# Substitutions in a minibinder against a Terrabacter DUF306 protein

A methionine on a β-strand marked the site, offering a flexible, nonpolar side chain among arginines, threonines and acidic residues. It belonged to the target, a DUF306 domain-containing protein from Terrabacter, whose sequence here may represent a single domain.

Target sequence: MVDEVLAGTTWVVEQVGGVVTTDPRPQLSFDAEGRVTGSTGVNRVMGRYEAADGMLAVLDAATTRMAGPPEAMEQEQRLLAVLSEPQPLVVDGDHLRLGDAETVALLARPAGT

Starting 72-residue minibinder: SEEAREKMIKRAIKDLRFFYPELRGLTDEELAEFIAKNDLAGEVESEKEYLAKMAKLLEAYEKEKAEKLAAQ

Computed backbone of the complex, before any changes:
Amino acid sequence: MVDEVLAGTTWVVEQVGGVVTTDPRPQLSFDAEGRVTGSTGVNRVMGRYEAADGMLAVLDAATTRMAGPPEAMEQEQRLLAVLSEPQPLVVDGDHLRLGDAETVALLARPAGT
Amino acid sequence: SEEAREKMIKRAIKDLRFFYPELRGLTDEELAEFIAKNDLAGEVESEKEYLAKMAKLLEAYEKEKAEKLAAQ
Repeated sequence: MVDEVLAGTTWVVEQVGGVVTTDPRPQLSFDAEGRVTGSTGVNRVMGRYEAADGMLAVLDAATTRMAGPPEAMEQEQRLLAVLSEPQPLVVDGDHLRLGDAETVALLARPAGT
Repeated sequence: SEEAREKMIKRAIKDLRFFYPELRGLTDEELAEFIAKNDLAGEVESEKEYLAKMAKLLEAYEKEKAEKLAAQ
């Protein structure tokens, strides 16, 4: 299931797991074929996604396993934890939010708008 | 089958060029050779297996880049 709102979009993650990101910031791209690709800031990430009924699920995700500075590795782990579970999804104006309004798991802005 | 393997190799080439724009100047044959060198040429049974093997291929490329930089 592919959400037309996500297909063809690329996002820069500004906050994940309640923490504002630092450079290099994670990025996520979604295509029309149900694939998600991008970066944790340290590692390349790729997988499948399904978006339906206000929920995003990332399936079969794989990453490279390069090492980075402790802060970047913590940021990576927060991202991977968020992506490891189905999340409420809202695309509102120029922002993407995962998680519910009380417990926001991820906030992102469009890349290169 | 050979058709499935060929399709998988073409997909891997596309993914390599997506992640590493500098590889867009190499031929399909050069990239297929790199893929075979890193044991991705075998058949895969699932999307999960493909993604895991592709991640290892990307790691191999990054290692070669780092080694070449360190040798300068």

All structures and outcomes described here were computed, and none was measured in an experiment.

At the start, binder helix 1 lay near target R35, T37, R44 and M46. Helix 3 ran past the same methionine toward the target loop spanning D60 to M66. Each round altered the current lead, meaning the best design up to that point. Target residues are labelled as such, and all others belong to the binder.

## Round 1: L58Y/E59Q

In helix 3, L58 rested against target R44, M46 and T64, while E59 touched target T64 and R65 and hydrogen-bonded to the latter's backbone. The pair was predicted to be severely damaging. No reliable pose emerged. Tyrosine may have been too bulky, or glutamine a weaker partner for the backbone, but the effects could not be separated.

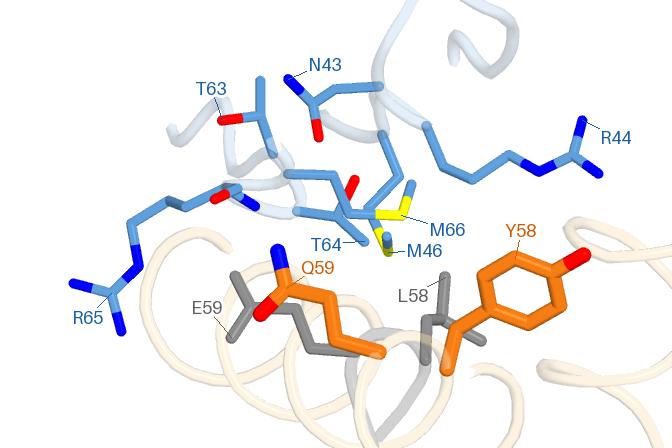
L58Y/E59Q overlaid on the earlier pose near target R44, M46, T64 and R65, with old side chains gray, new ones orange and target residues blue. These views use one predicted model apiece and draw its polar contacts as dashes; the text counts only contacts that most of the models share.

## Round 2: A55V/L58Q

A55 sat against target T63, one helical turn from L58 and its contacts around target M46. The variant was a far poorer predicted binder and could not be placed with confidence. Glutamine may have spoiled a nonpolar contact, and β-branched valine is both larger than alanine and less comfortable in a helix.

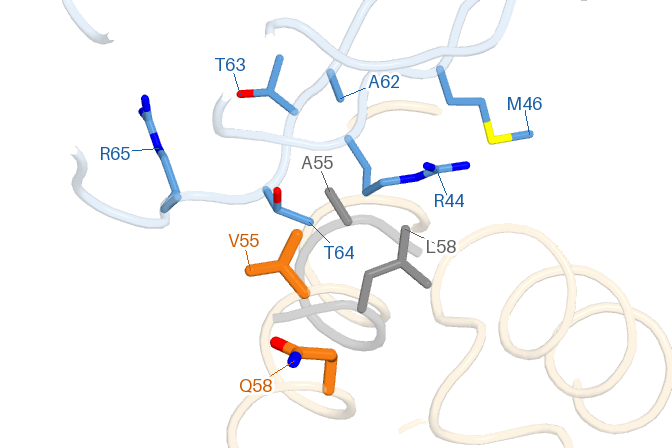
A55V/L58Q beside target R44, M46, T63 and T64.

## Round 3: R11I/E59R

R11 in helix 1 lay near another positive charge, target R35, and E59 held the backbone of target R65. These substitutions were predicted to diminish binding sharply. The binder's position became uncertain. Any relief of repulsion at position 11 was perhaps outweighed by replacing a hydrogen-bond acceptor with a positive charge beside target R65.

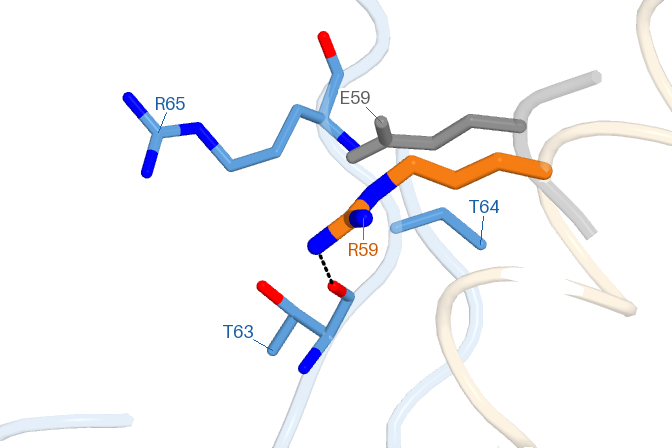
E59R beside target T63, T64 and R65.

## Round 4: E47L/E59D

Both glutamates belonged to helix 3, with E47 leaning on target R48 and E59 reaching target T64 and R65. Predicted binding fell steeply, and no dependable complex was obtained. Aspartate kept the charge but may have been too short to reach the target backbone. Leucine also removed an acid next to a target arginine, so either change could have been responsible.

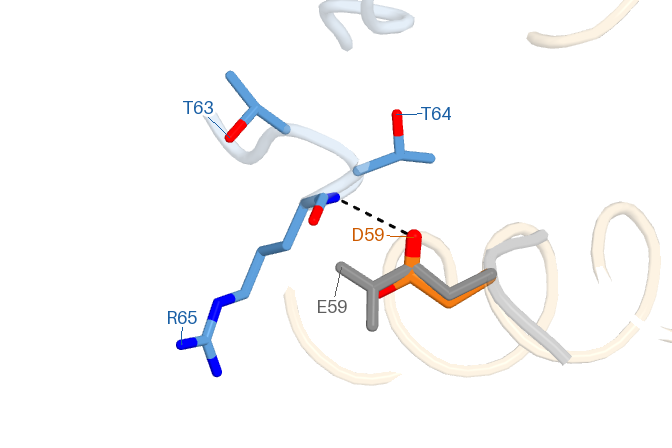
E59D with target T63, T64 and R65.

## Round 5: K56I

K56 in helix 3 had no consistent contact with the target. The substitution was predicted to be tolerated, with essentially no change, and the starting design remained the current lead. Isoleucine found no steady partner either, although neighbouring A55 picked up target A62. Position 56 apparently contributed little to the interface.

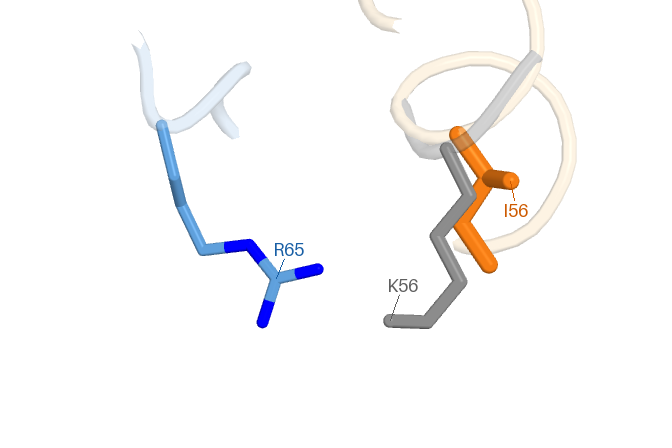
K56I shown with target R65.

## Round 6: A55L/E62S

A55 touched target T63, and E62, farther along helix 3, lay against target M66. The combination was predicted to be highly damaging and left no convincing pose. Leucine might have crowded the space between helix and target, while serine might have fallen short of target M66.

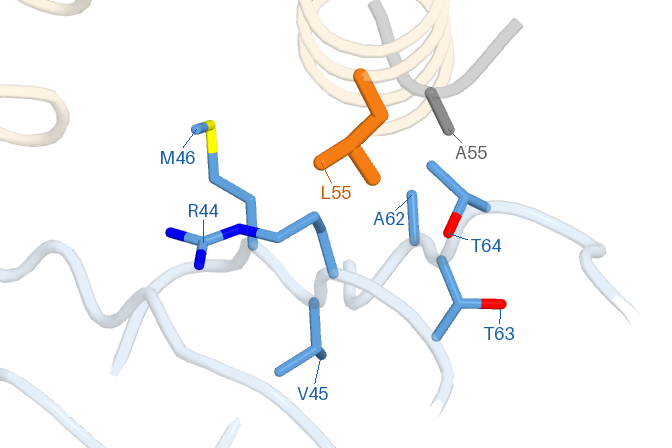
A55L among target R44, M46, A62, T63 and T64.

## Round 7: K48R/K63F

In helix 3, K48 contacted target D60, whereas K63 had no regular partner. The pair was predicted to be advantageous, and the variant became the current lead.

Binder R48 only grazed target D60, and F63 made no lasting contact. Elsewhere, D15 gained a salt bridge to target R35, and F18 settled against target D31 and R35, while A55 lost target T63 and L58 lost target R44. Better seating of helix 1 may have helped, but contacts at the substituted positions did not explain the gain.

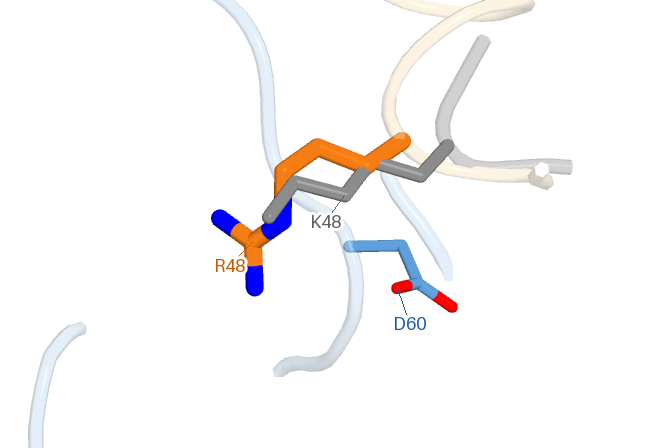
K48R beside target D60.

## Round 8: L51Q/E62Q

L51, in helix 3, lay over target M46, G47 and D60, and E62 met target M66. The variant was a poorer predicted binder than the current lead and was dropped. Its placement was unreliable. A polar amide probably suited the methionine surface less well than leucine, although losing the charge at position 62 may also have mattered.

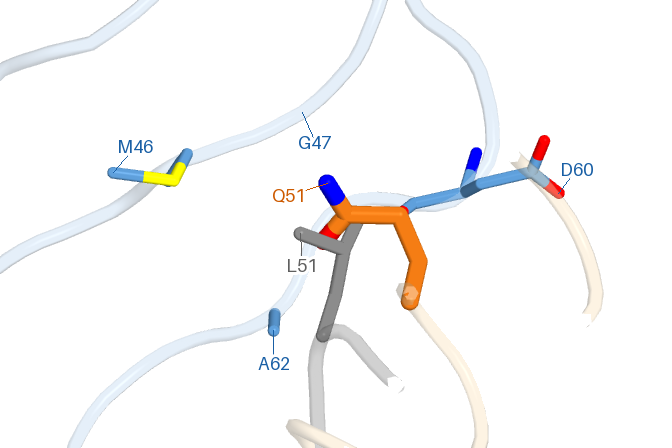
L51Q near target M46, G47, D60 and A62.

## Round 9: F18N/E59K

The ring of F18, in helix 1, covered target D31, R35, V36 and T37. E59 still touched target T64 and bonded to the backbone of target R65. Replacing both was predicted to diminish binding greatly. With no trustworthy pose to inspect, the plausible causes were the loss of a broad aromatic surface and lysine's inability to accept a hydrogen bond.

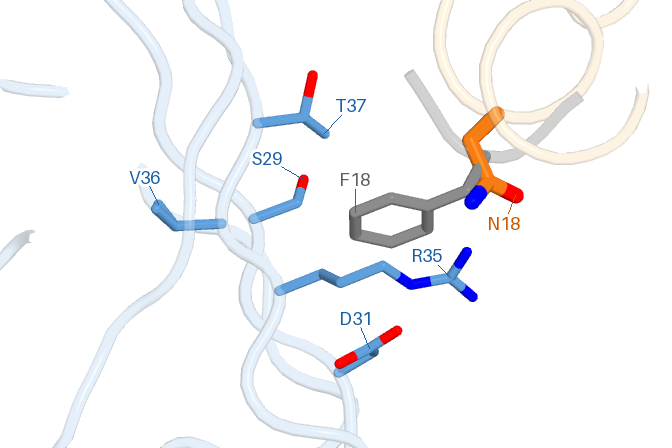
F18N overlaid on the earlier pose, with target D31, R35, V36 and T37.

## Round 10: K14D/E47Y

K14 in helix 1 only brushed target R35, while E47 lay against target R48 and D60. Together the substitutions were predicted to boost binding, and both entered the current lead.

D14 formed a salt bridge with target R35, despite lying near the like charge of target E33. Y47 kept the glutamate's two partners. The charge reversal probably complemented target R35, and tyrosine may have offered a broader surface while removing an acid beside target D60. Neither was tested alone.

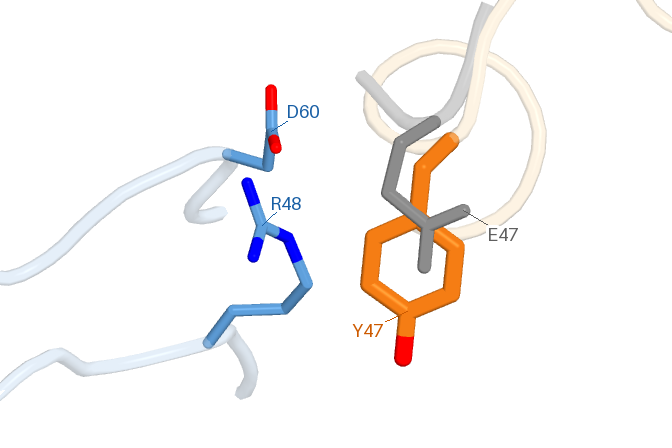
E47Y beside target R48 and D60.

## Round 11: F19Y/R48M

F19 in helix 1 contacted target R35, T37 and M46, and its backbone hydrogen-bonded to target T37 and R44. Binder R48 by now formed a salt bridge with target D60. The pair was predicted to be damaging and was not kept.

Y19 preserved the phenylalanine's contacts and added a hydrogen bond to the backbone of target G47. M48 touched target D60 and A61 but offered no charge. Losing that attraction, or partly burying a hydroxyl, may have cost more than the new bond returned.

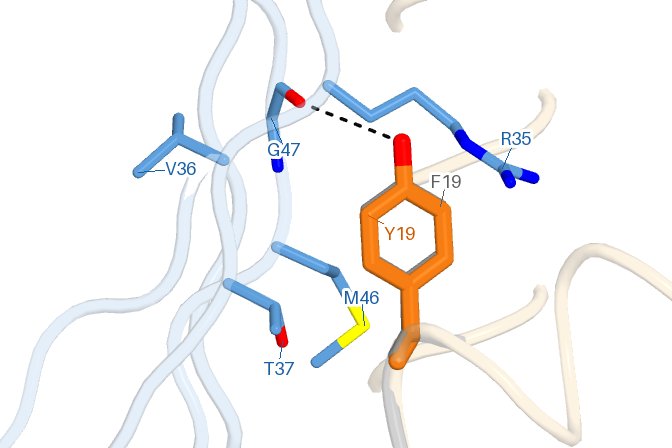
F19Y among target R35, T37, M46 and G47.

## Round 12: F18Y/A52V

F18 lay across target D31, R35, V36 and T37, while A52 in helix 3 scarcely reached target A62. The result was a poorer predicted binder, so the current lead stood.

Y18 hydrogen-bonded to the backbones of target D31 and R35 but no longer rested on target V36. V52 remained marginal, and binder R48 lost its salt bridge to target D60. Again, added hydrogen bonds did not bring a net gain, possibly because the packing shifted to accommodate them.

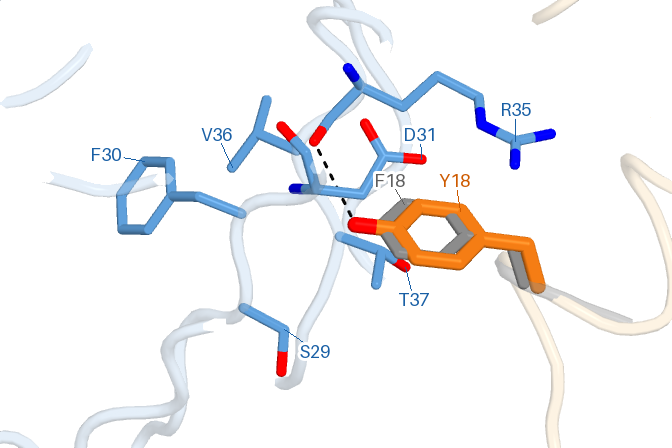
F18Y with target D31, R35, V36 and T37.

## Round 13: F19L/A55N

F19 sat against target R35, T37 and M46, and A55 lightly touched target M46, A62, T63 and T64. These substitutions were predicted to be strongly damaging.

The binder moved. L19 now met target R44, M46 and T64, and N55 hydrogen-bonded to the backbones of target A61 and T63. Other contacts appeared, but D14 lost its salt bridge and F18 left target D31 and R35. Either substitution could have drawn helix 1 away from that patch.

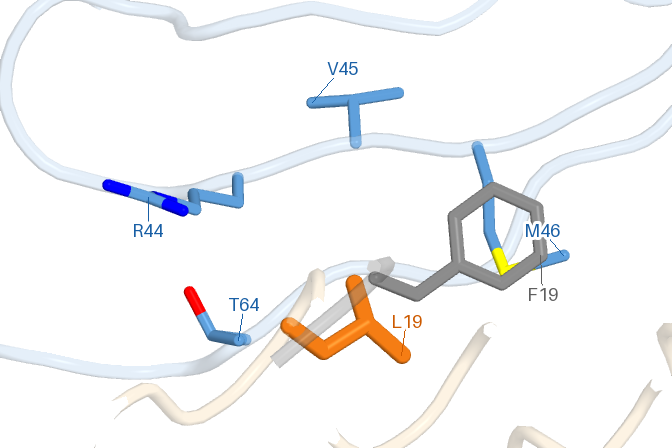
F19L in superimposed designs, with target R44, V45, M46 and T64.

## Round 14: Y20T

Y20, in the loop after helix 1, leaned on target R44. This single substitution was predicted to be advantageous and was carried into the current lead.

T20 itself only skimmed target M46, but E22 gained a salt bridge with target R44. F19 gained target V36 while giving up its packing on target T37 and its backbone bond to target R44. Binder R48 exchanged its salt bridge for a hydrogen bond to the backbone of target A61. Removing the large ring may have freed target R44 to pair with E22.

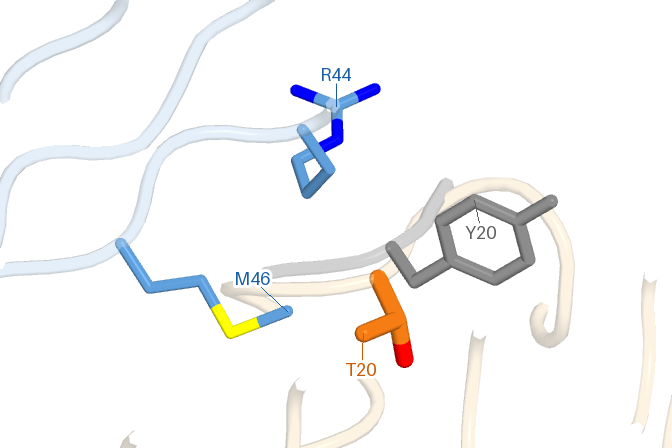
Y20T near target R44 and M46.

## Round 15: R11E/F18L

R11 now formed a salt bridge with target E33 while staying close to target R35, and F18 still spanned target D31, R35, V36 and T37. The variant was a much poorer predicted binder, with no well-defined pose. Glutamate may have repelled target E33, and leucine, though nonpolar, probably could not reproduce the ring's flat surface.

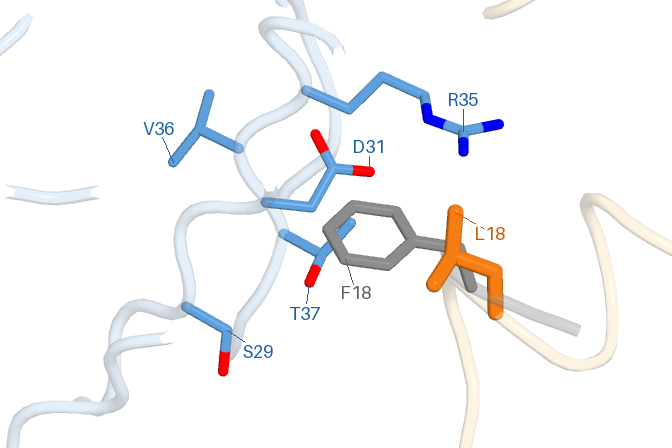
F18L beside target D31, R35, V36 and T37.

## Round 16: F18R/A55N

F18 occupied the same strand surface, and A55 now nestled against target M46 and T64. The pair was predicted to diminish binding drastically and gave no credible complex. Arginine would have brought positive charge beside target R35, and asparagine a larger, polar group beside target M46. Either may have disrupted the fit.

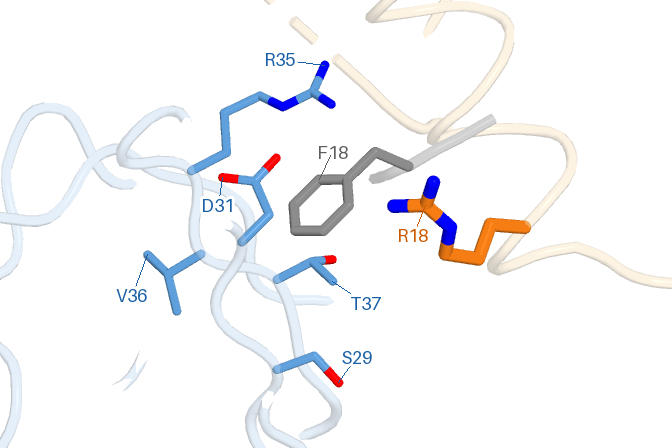
F18R overlaid on the earlier pose, with target D31, R35, V36 and T37.

## The resulting design: K14D/Y20T/E47Y/K48R/K63F

The best design came from round 14. It was a far better predicted binder than the starting sequence, and its interface was modelled with confidence.

Final sequence: SEEAREKMIKRAIDDLRFFTPELRGLTDEELAEFIAKNDLAGEVESYREYLAKMAKLLEAYEFEKAEKLAAQ

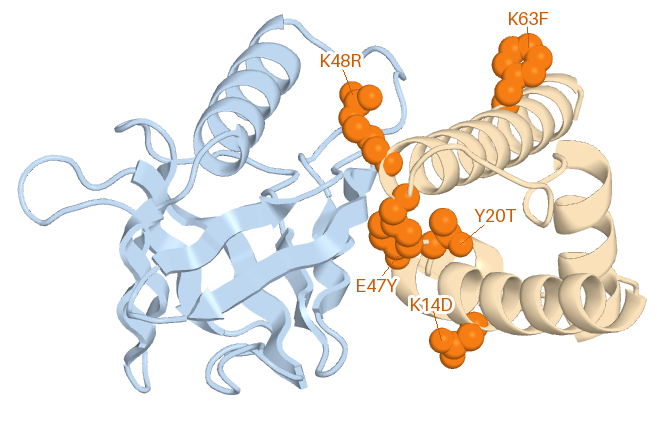
The whole final complex, with the target pale blue, the binder pale orange and side chains that differ from the start as orange spheres.

## What this target wanted from a binder

The predictions favored a nonpolar centre: phenylalanines at 18 and 19 over the target strands, L51, M54 and a small A55 around target M46, and L58 against target R44 and T64.

Around it, they favored acids facing target arginines, with D14 and D15 at target R35 and E22 at target R44, helped by threonine rather than tyrosine at 20. Binder R11 and R48 lay by target E33 and D60 respectively, and Y47 rested on target R48. Long glutamates at 59 and 62 reached the backbone of target R65 and target M66. F63 was carried along with no evident interface role.

The predictions argued against replacing either central phenylalanine, even with tyrosine, enlarging A55, making L51 or L58 polar, or altering E59. Those warnings all came from paired substitutions, so individual blame remained uncertain. Overall, the favored designs preserved the nonpolar fit and matched charges around its edge.